The target is Maestro heat-like repeat family member 5 isoform X1, from Laurasiatheria.

Target sequence: MEILGDILHRLGTQGVGAISLKMAQHLLPLFENEKEGVRGGAIFLYGDVIYSGGKKFRQALKSHAFQALVPLLFHLADSCPDVVMKTKLTFLRCAILLKWEFRKELFGKLAWGRGLGAENDILIYMVESNFGNYHQFLMRALVYLVSPDRHLKLVAMKFIGGLLQDYFADLCFCLKKGDVSTLRKYLELLEQDPDSESRKFYKSFFEDVVELSQYVT

Starting binder: SDDDDSEELLLAAFEAAFAFYNAAENDGDEDLEKEYEKKLSKLKKVSGDEKFISKFEKLLEKLKDADDDEFSDVLEDLLDFIYDFAKDNN

All structures here are computed, and their effects on binding are estimates that no experiment has tested.

The first mutant is Phe14→Val, in binder helix 1, where the ring lies against the target's Leu89 and Leu92. This form is predicted to grip the target more tightly and becomes the best design so far. Val14 touches target Met85 instead, and binder Asp68 loses contact with target Arg103. A compact hydrophobic side chain may let the helix settle more comfortably. Val14 is carried forward.

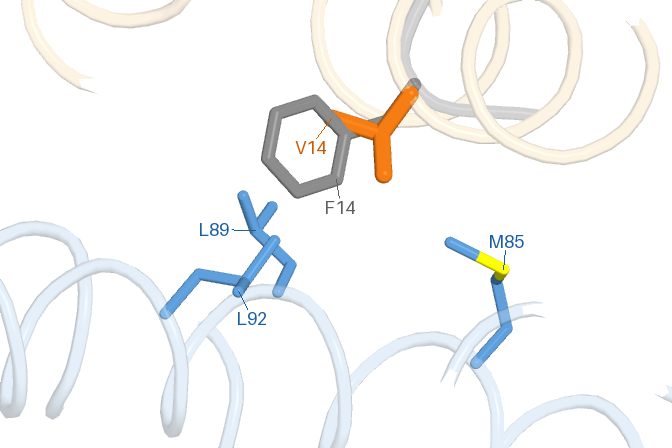
Phe14→Val, with the old side chain gray, the new one orange, and target Met85, Leu89 and Leu92 blue. Dashes in these pictures mark polar contacts in a single prediction; the text goes by what most predictions agree on, which may be fewer bonds.

Phe18→Ile replaces a helix 1 ring nestled among target Met85, Lys88, Leu92, Phe107, Leu110 and Ala111. The substitution is expected to leave the binder far less able to bind. No reliable bound arrangement emerges, perhaps because a short, branched side chain cannot fill this pocket.

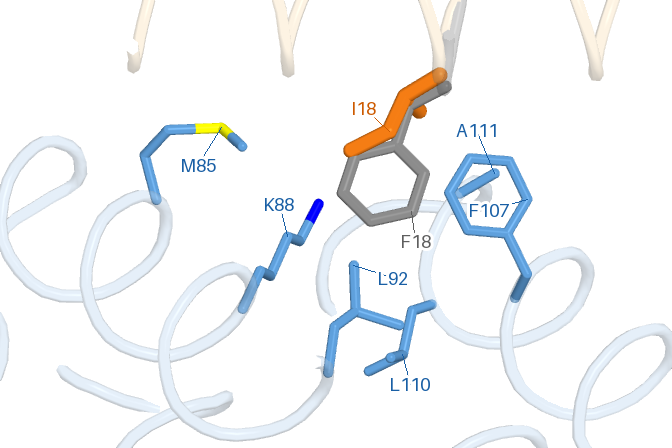
Phe18→Ile with target Met85, Lys88, Leu92, Phe107, Leu110 and Ala111.

Asp3→Ser alters a residue early in helix 1 that hydrogen-bonds to the backbone of target Asp6, despite their like charges. The computed result is a loss in binding relative to the best design so far. Ser3 still hydrogen-bonds to Asp6, without the repulsion, so local chemistry does not explain the loss. Farther away, binder Leu75 and Leu79 lose their contacts with target Phe102 and Ile96, respectively.

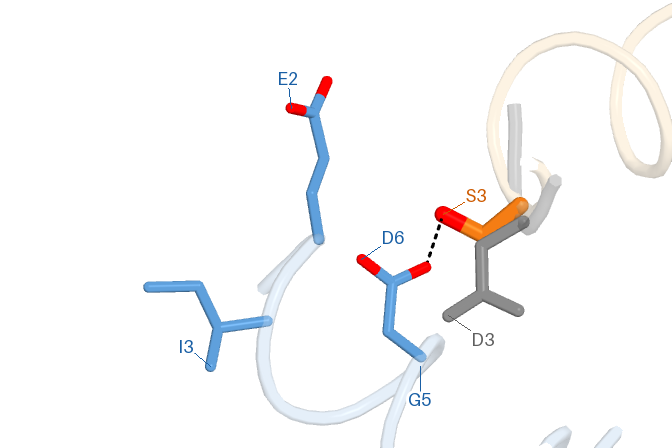
Asp3→Ser with target Glu2, Ile3, Gly5 and Asp6.

Ala66→Tyr sits in the loop after binder helix 3, where the backbone hydrogen-bonds to target Lys104. Against the best design so far, it likely loses on binding. The bond survives, but the ring finds no partner, and binder Leu79 leaves target Ile96. Extra bulk may shift the binder without adding useful packing.

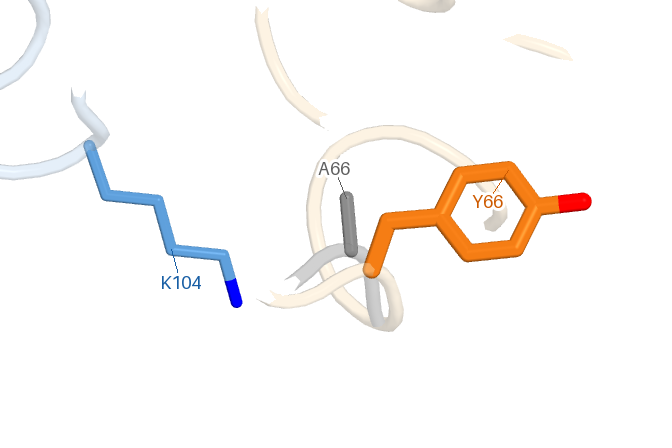
Ala66→Tyr with target Lys104.

Ala66→Leu puts an aliphatic side chain at the same backbone link to target Lys104. Predicted affinity goes down. The link again persists, while binder Leu32 and Leu63 lose touch with target Trp112 and Phe107, respectively. Both mutants suggest that this position contributes through its backbone and is best kept small.

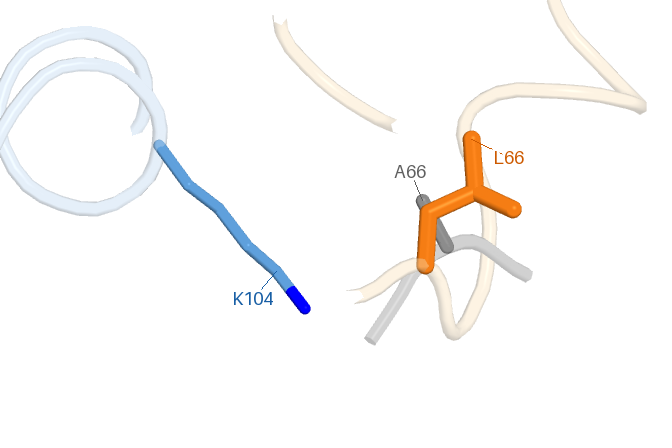
Ala66→Leu with target Lys104.

Ser72→Arg, in helix 4, replaces a hydrogen-bond partner of the target's Phe102 backbone. This form is modelled as holding the target less tightly. Arg72 bonds to the backbone of target Trp100 instead and presses against target Lys99. Bringing positive charges together probably costs more than the new bond repays.

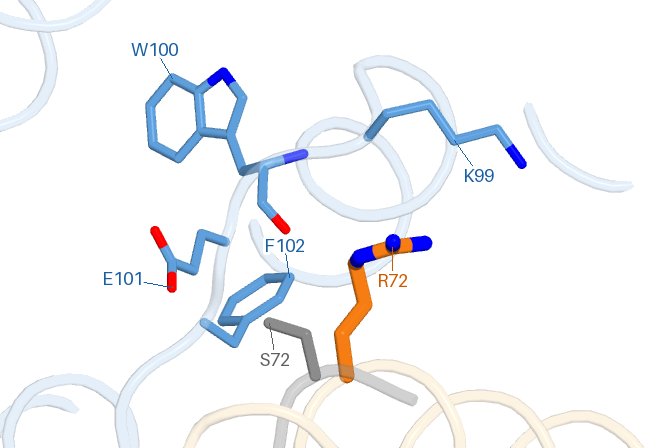
Ser72→Arg with target Lys99, Trp100, Glu101 and Phe102.

Phe71→Asn changes the helix 4 ring that rests against target Phe102, Arg103, Lys104 and Phe107. The mutant is predicted to be much less able to bind. The model cannot place it on the target with confidence. A small amide is probably a poor match for aromatic rings and the greasy stems of basic residues.

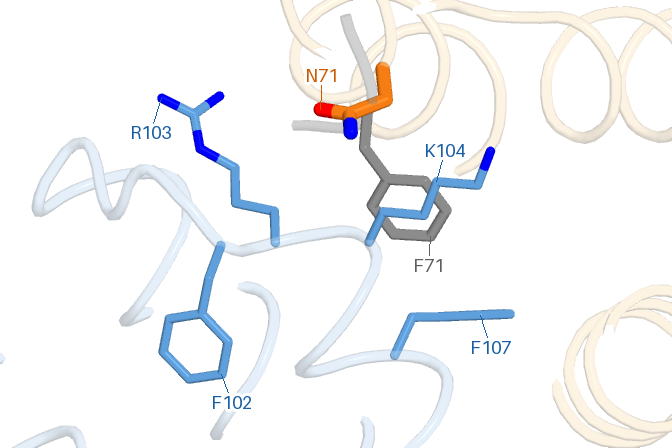
Phe71→Asn with target Phe102, Arg103, Lys104 and Phe107.

Leu11→Trp enlarges a helix 1 side chain that contacts target Phe44 and Lys86. Computed binding shows a large loss. Trp11 trades these partners for target Met85, and binder Ser72 and Leu75 both disengage from target Phe102. The indole seems too big for the site and may displace the binder more widely.

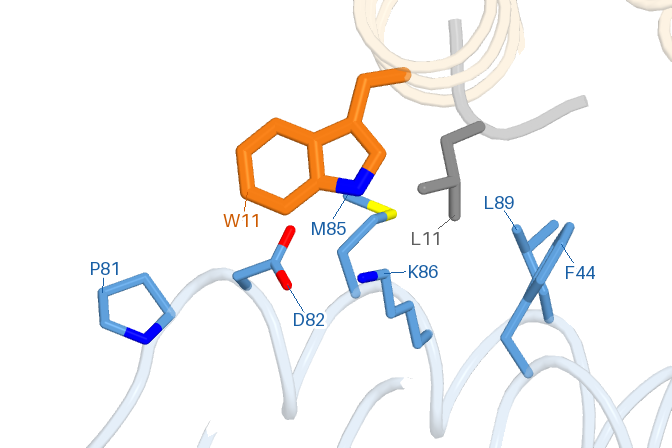
Leu11→Trp with target Phe44, Met85, Lys86 and Leu89.

Leu79→Ile rearranges a helix 4 side chain that touches target Ile96. It likely loses on binding by a wide margin. Ile79 keeps that contact, but the backbone of binder Asp80 loses its hydrogen bond to target Tyr51. Branching nearer the backbone may disturb the helix, though the contacts hardly account for so large an effect.

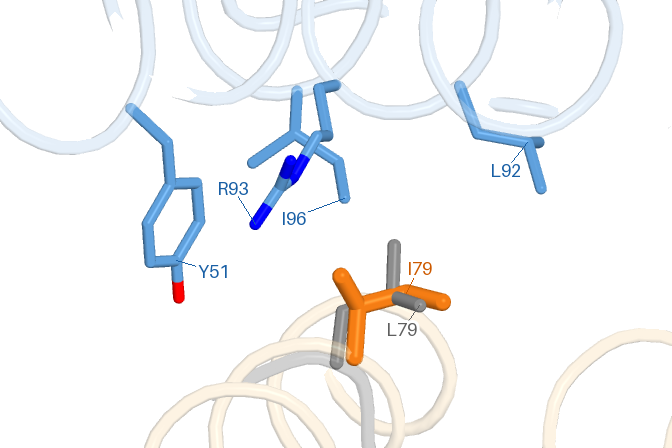
Leu79→Ile with target Tyr51, Leu92, Arg93 and Ile96.

Phe18→Leu returns to the ring enclosed by target Met85, Lys88, Leu92, Phe107, Leu110 and Ala111. Predicted affinity falls sharply. Leu18 reaches Met85, Phe107 and Ala111 but misses the rest of the pocket. As with isoleucine, being hydrophobic appears insufficient without the ring's size and shape.

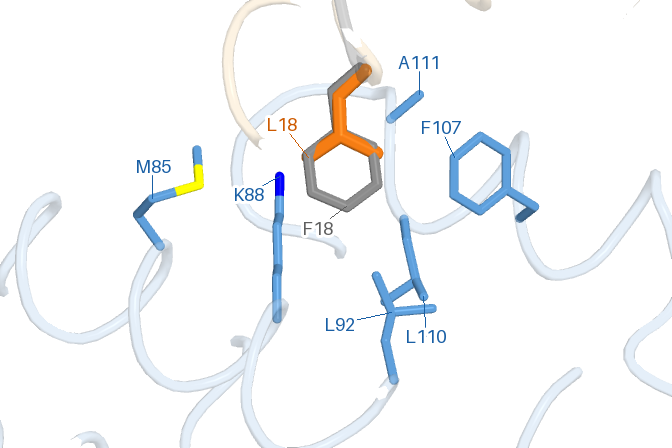
Phe18→Leu with target Met85, Lys88, Leu92, Phe107, Leu110 and Ala111.

Phe71→Leu swaps the ring beside target Phe102, Arg103, Lys104 and Phe107 for an aliphatic group. This form is expected to grip less tightly. Leu71 retains these neighbors except Arg103. The penalty is milder than with asparagine, suggesting that hydrophobicity does part of the job and a broad ring does the rest.

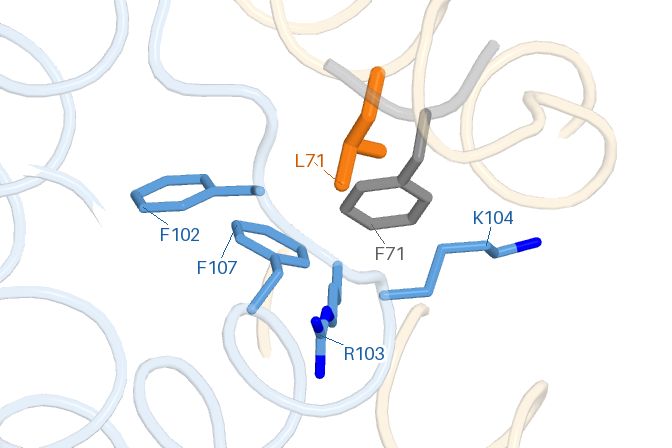
Phe71→Leu with target Phe102, Arg103, Lys104 and Phe107.

Glu76→Gln removes the charge from a helix 4 residue lying against target Ile96. The prediction leaves this binder less able to bind. Gln76 only grazes Ile96, and binder Leu79 loses it too, although binder Leu75 moves onto it from target Phe102. The acid may suit this rather basic face of the target, but no salt bridge supports that explanation.

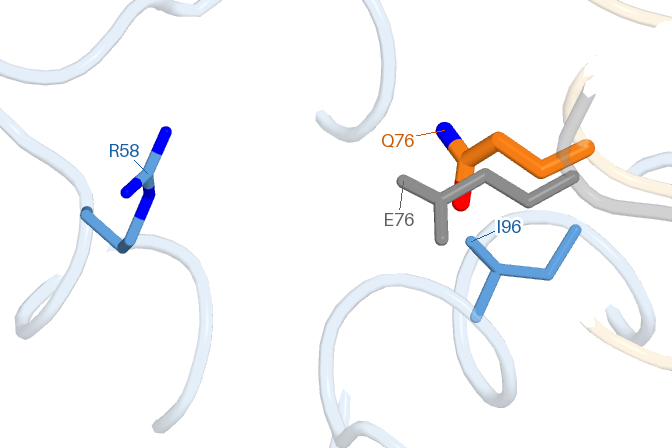
Glu76→Gln with target Arg58 and Ile96.

Phe18→Tyr adds a hydroxyl to the ring in the pocket running from target Met85 to Ala111. The computed outcome is a large loss in binding. Tyr18 keeps the ring's contacts and even hydrogen-bonds to the backbone of target Lys88, while binder Leu32 loses target Trp112. Burying the hydroxyl may cost too much in space and lost hydration. Together, the substitutions here point to a pocket closely fitted to phenylalanine.

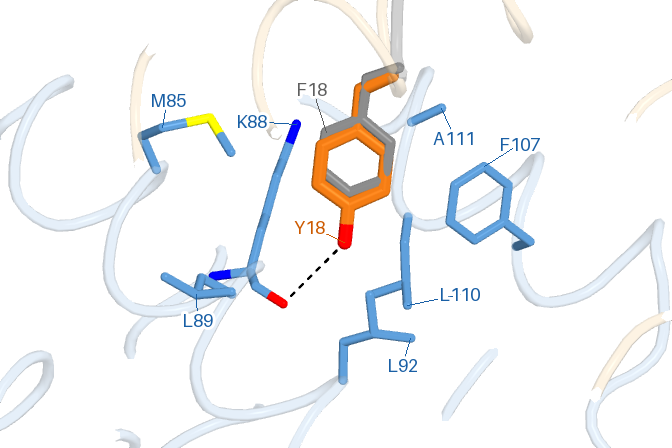
Phe18→Tyr with target Met85, Lys88, Leu89, Leu92, Phe107, Leu110 and Ala111.

Leu63→Asn makes a helix 3 residue polar where it meets target Phe107. It likely binds far more weakly than the best design so far. No dependable complex is obtained. Binder Phe18, Tyr21, Phe71 and Leu75 also gather around Phe107, so the amide may disrupt both this hydrophobic cluster and the binder's own packing.

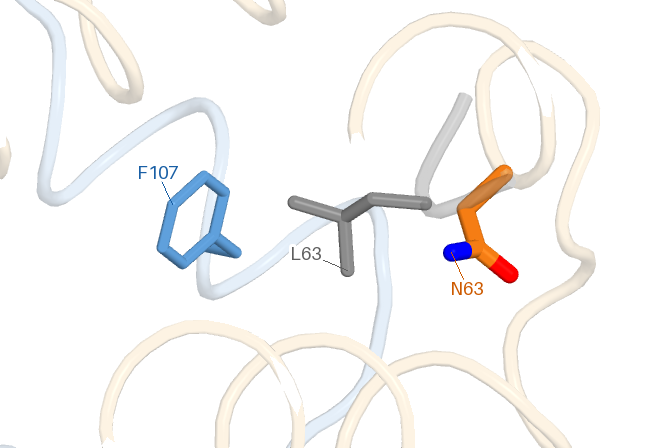
Leu63→Asn, overlaid on the earlier design's pose, with target Phe107.

Asp80→Tyr replaces a helix 4 residue that hydrogen-bonds to target Tyr51 and forms a salt bridge with target Lys55. Modelled affinity declines. Tyr80 leans on Tyr51 and hydrogen-bonds to target Arg58, which apparently does not make up for the lost charge pair and bonds to Tyr51.

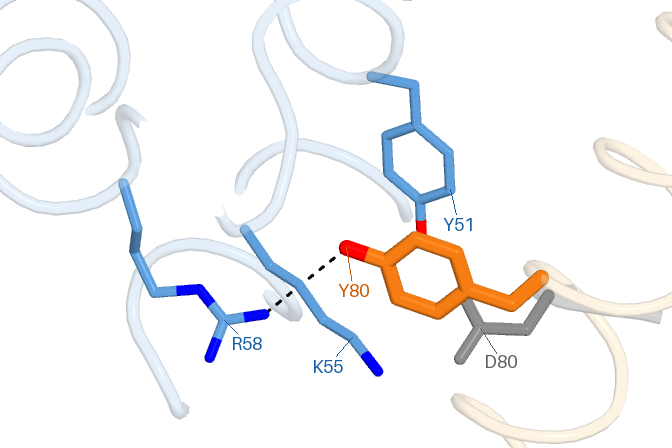
Asp80→Tyr with target Tyr51, Lys55 and Arg58.

Asn90→Arg changes the binder's C-terminal residue, which has no lasting contact with the target. This form is predicted to grip about as tightly. Arg90 finds no stable partner either, which probably explains the indifference, and Asn90 is kept.

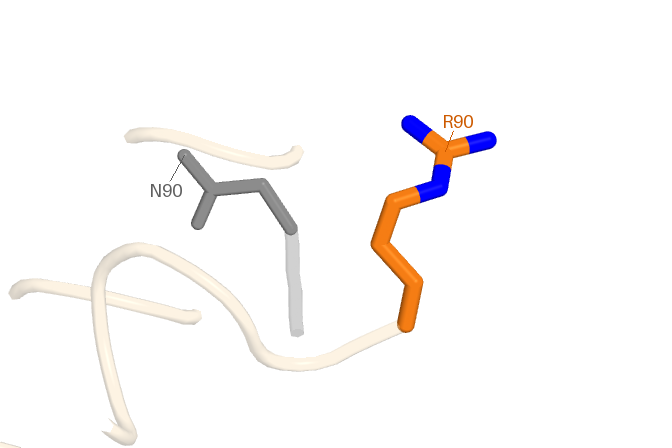
Asn90→Arg, with the old binder overlaid on the new pose and no target residue near enough to draw.

Leu10→Gln puts an amide in helix 1 where leucine touches target Phe44. The substitution is expected to leave the binder better able to bind, and it is kept. Gln10 hydrogen-bonds to target Arg93. Binder Val14 also gains target Leu89 and binder Tyr83 bonds to target Asp48, although binder Leu79 loses target Ile96. With an arginine in reach, this position seems better served by a hydrogen-bond acceptor than by hydrophobic packing.

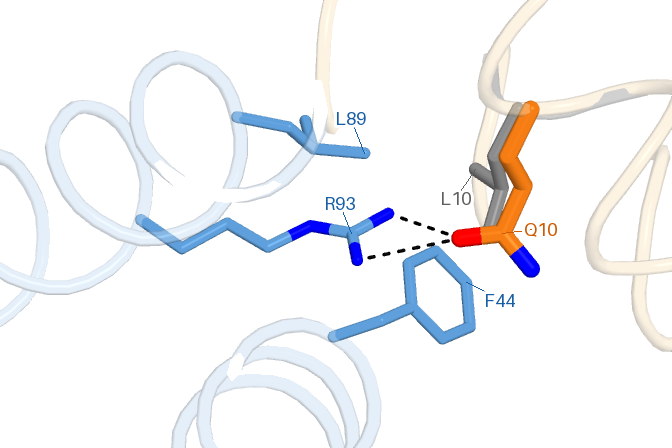
Leu10→Gln with target Phe44, Leu89 and Arg93.

The best design overall combines Phe14→Val and Leu10→Gln. It is predicted to bind far better than the starting binder, with a confidently modelled interface.

Final binder: SDDDDSEELQLAAVEAAFAFYNAAENDGDEDLEKEYEKKLSKLKKVSGDEKFISKFEKLLEKLKDADDDEFSDVLEDLLDFIYDFAKDNN

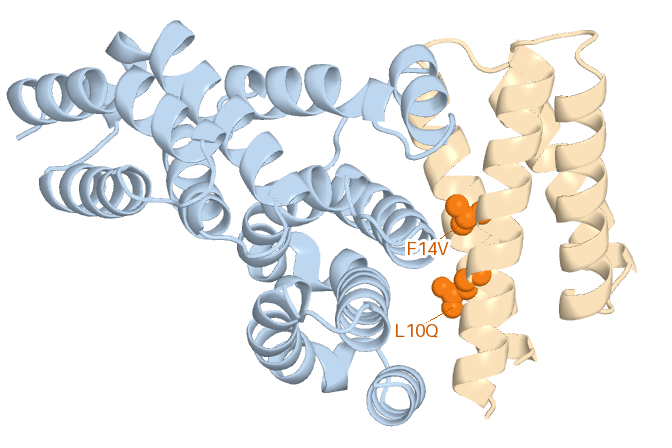
The final complex, with the target pale blue, the binder pale orange, and the side chains changed by Leu10→Gln and Phe14→Val as orange spheres.

For this target, the predictions favor a closely fitted hydrophobic cluster around its Phe107, supplied by binder Phe18, Leu63 and Phe71. Position 18 is especially demanding, with phenylalanine preferred over even tyrosine. Along helix 1, the models favor compact Val14 against target Met85 and Leu89, and medium-sized Leu11 against target Phe44 and Lys86. In helix 4, leucine suits position 79 much better than isoleucine.

Around that core, they favor well-placed polar groups: binder Gln10 toward target Arg93, a small Ser72 beside the target's Phe102 backbone, and an acidic Asp80 near target Tyr51. Binder Asp3 and Glu76 are also worth keeping, though the reasons are less clear. The predictions argue against polar groups in the hydrophobic cluster, added bulk at binder positions 11 and 66, and positive charge beside target Lys99. A new hydrogen bond appears to help only when the surrounding fit can accommodate it.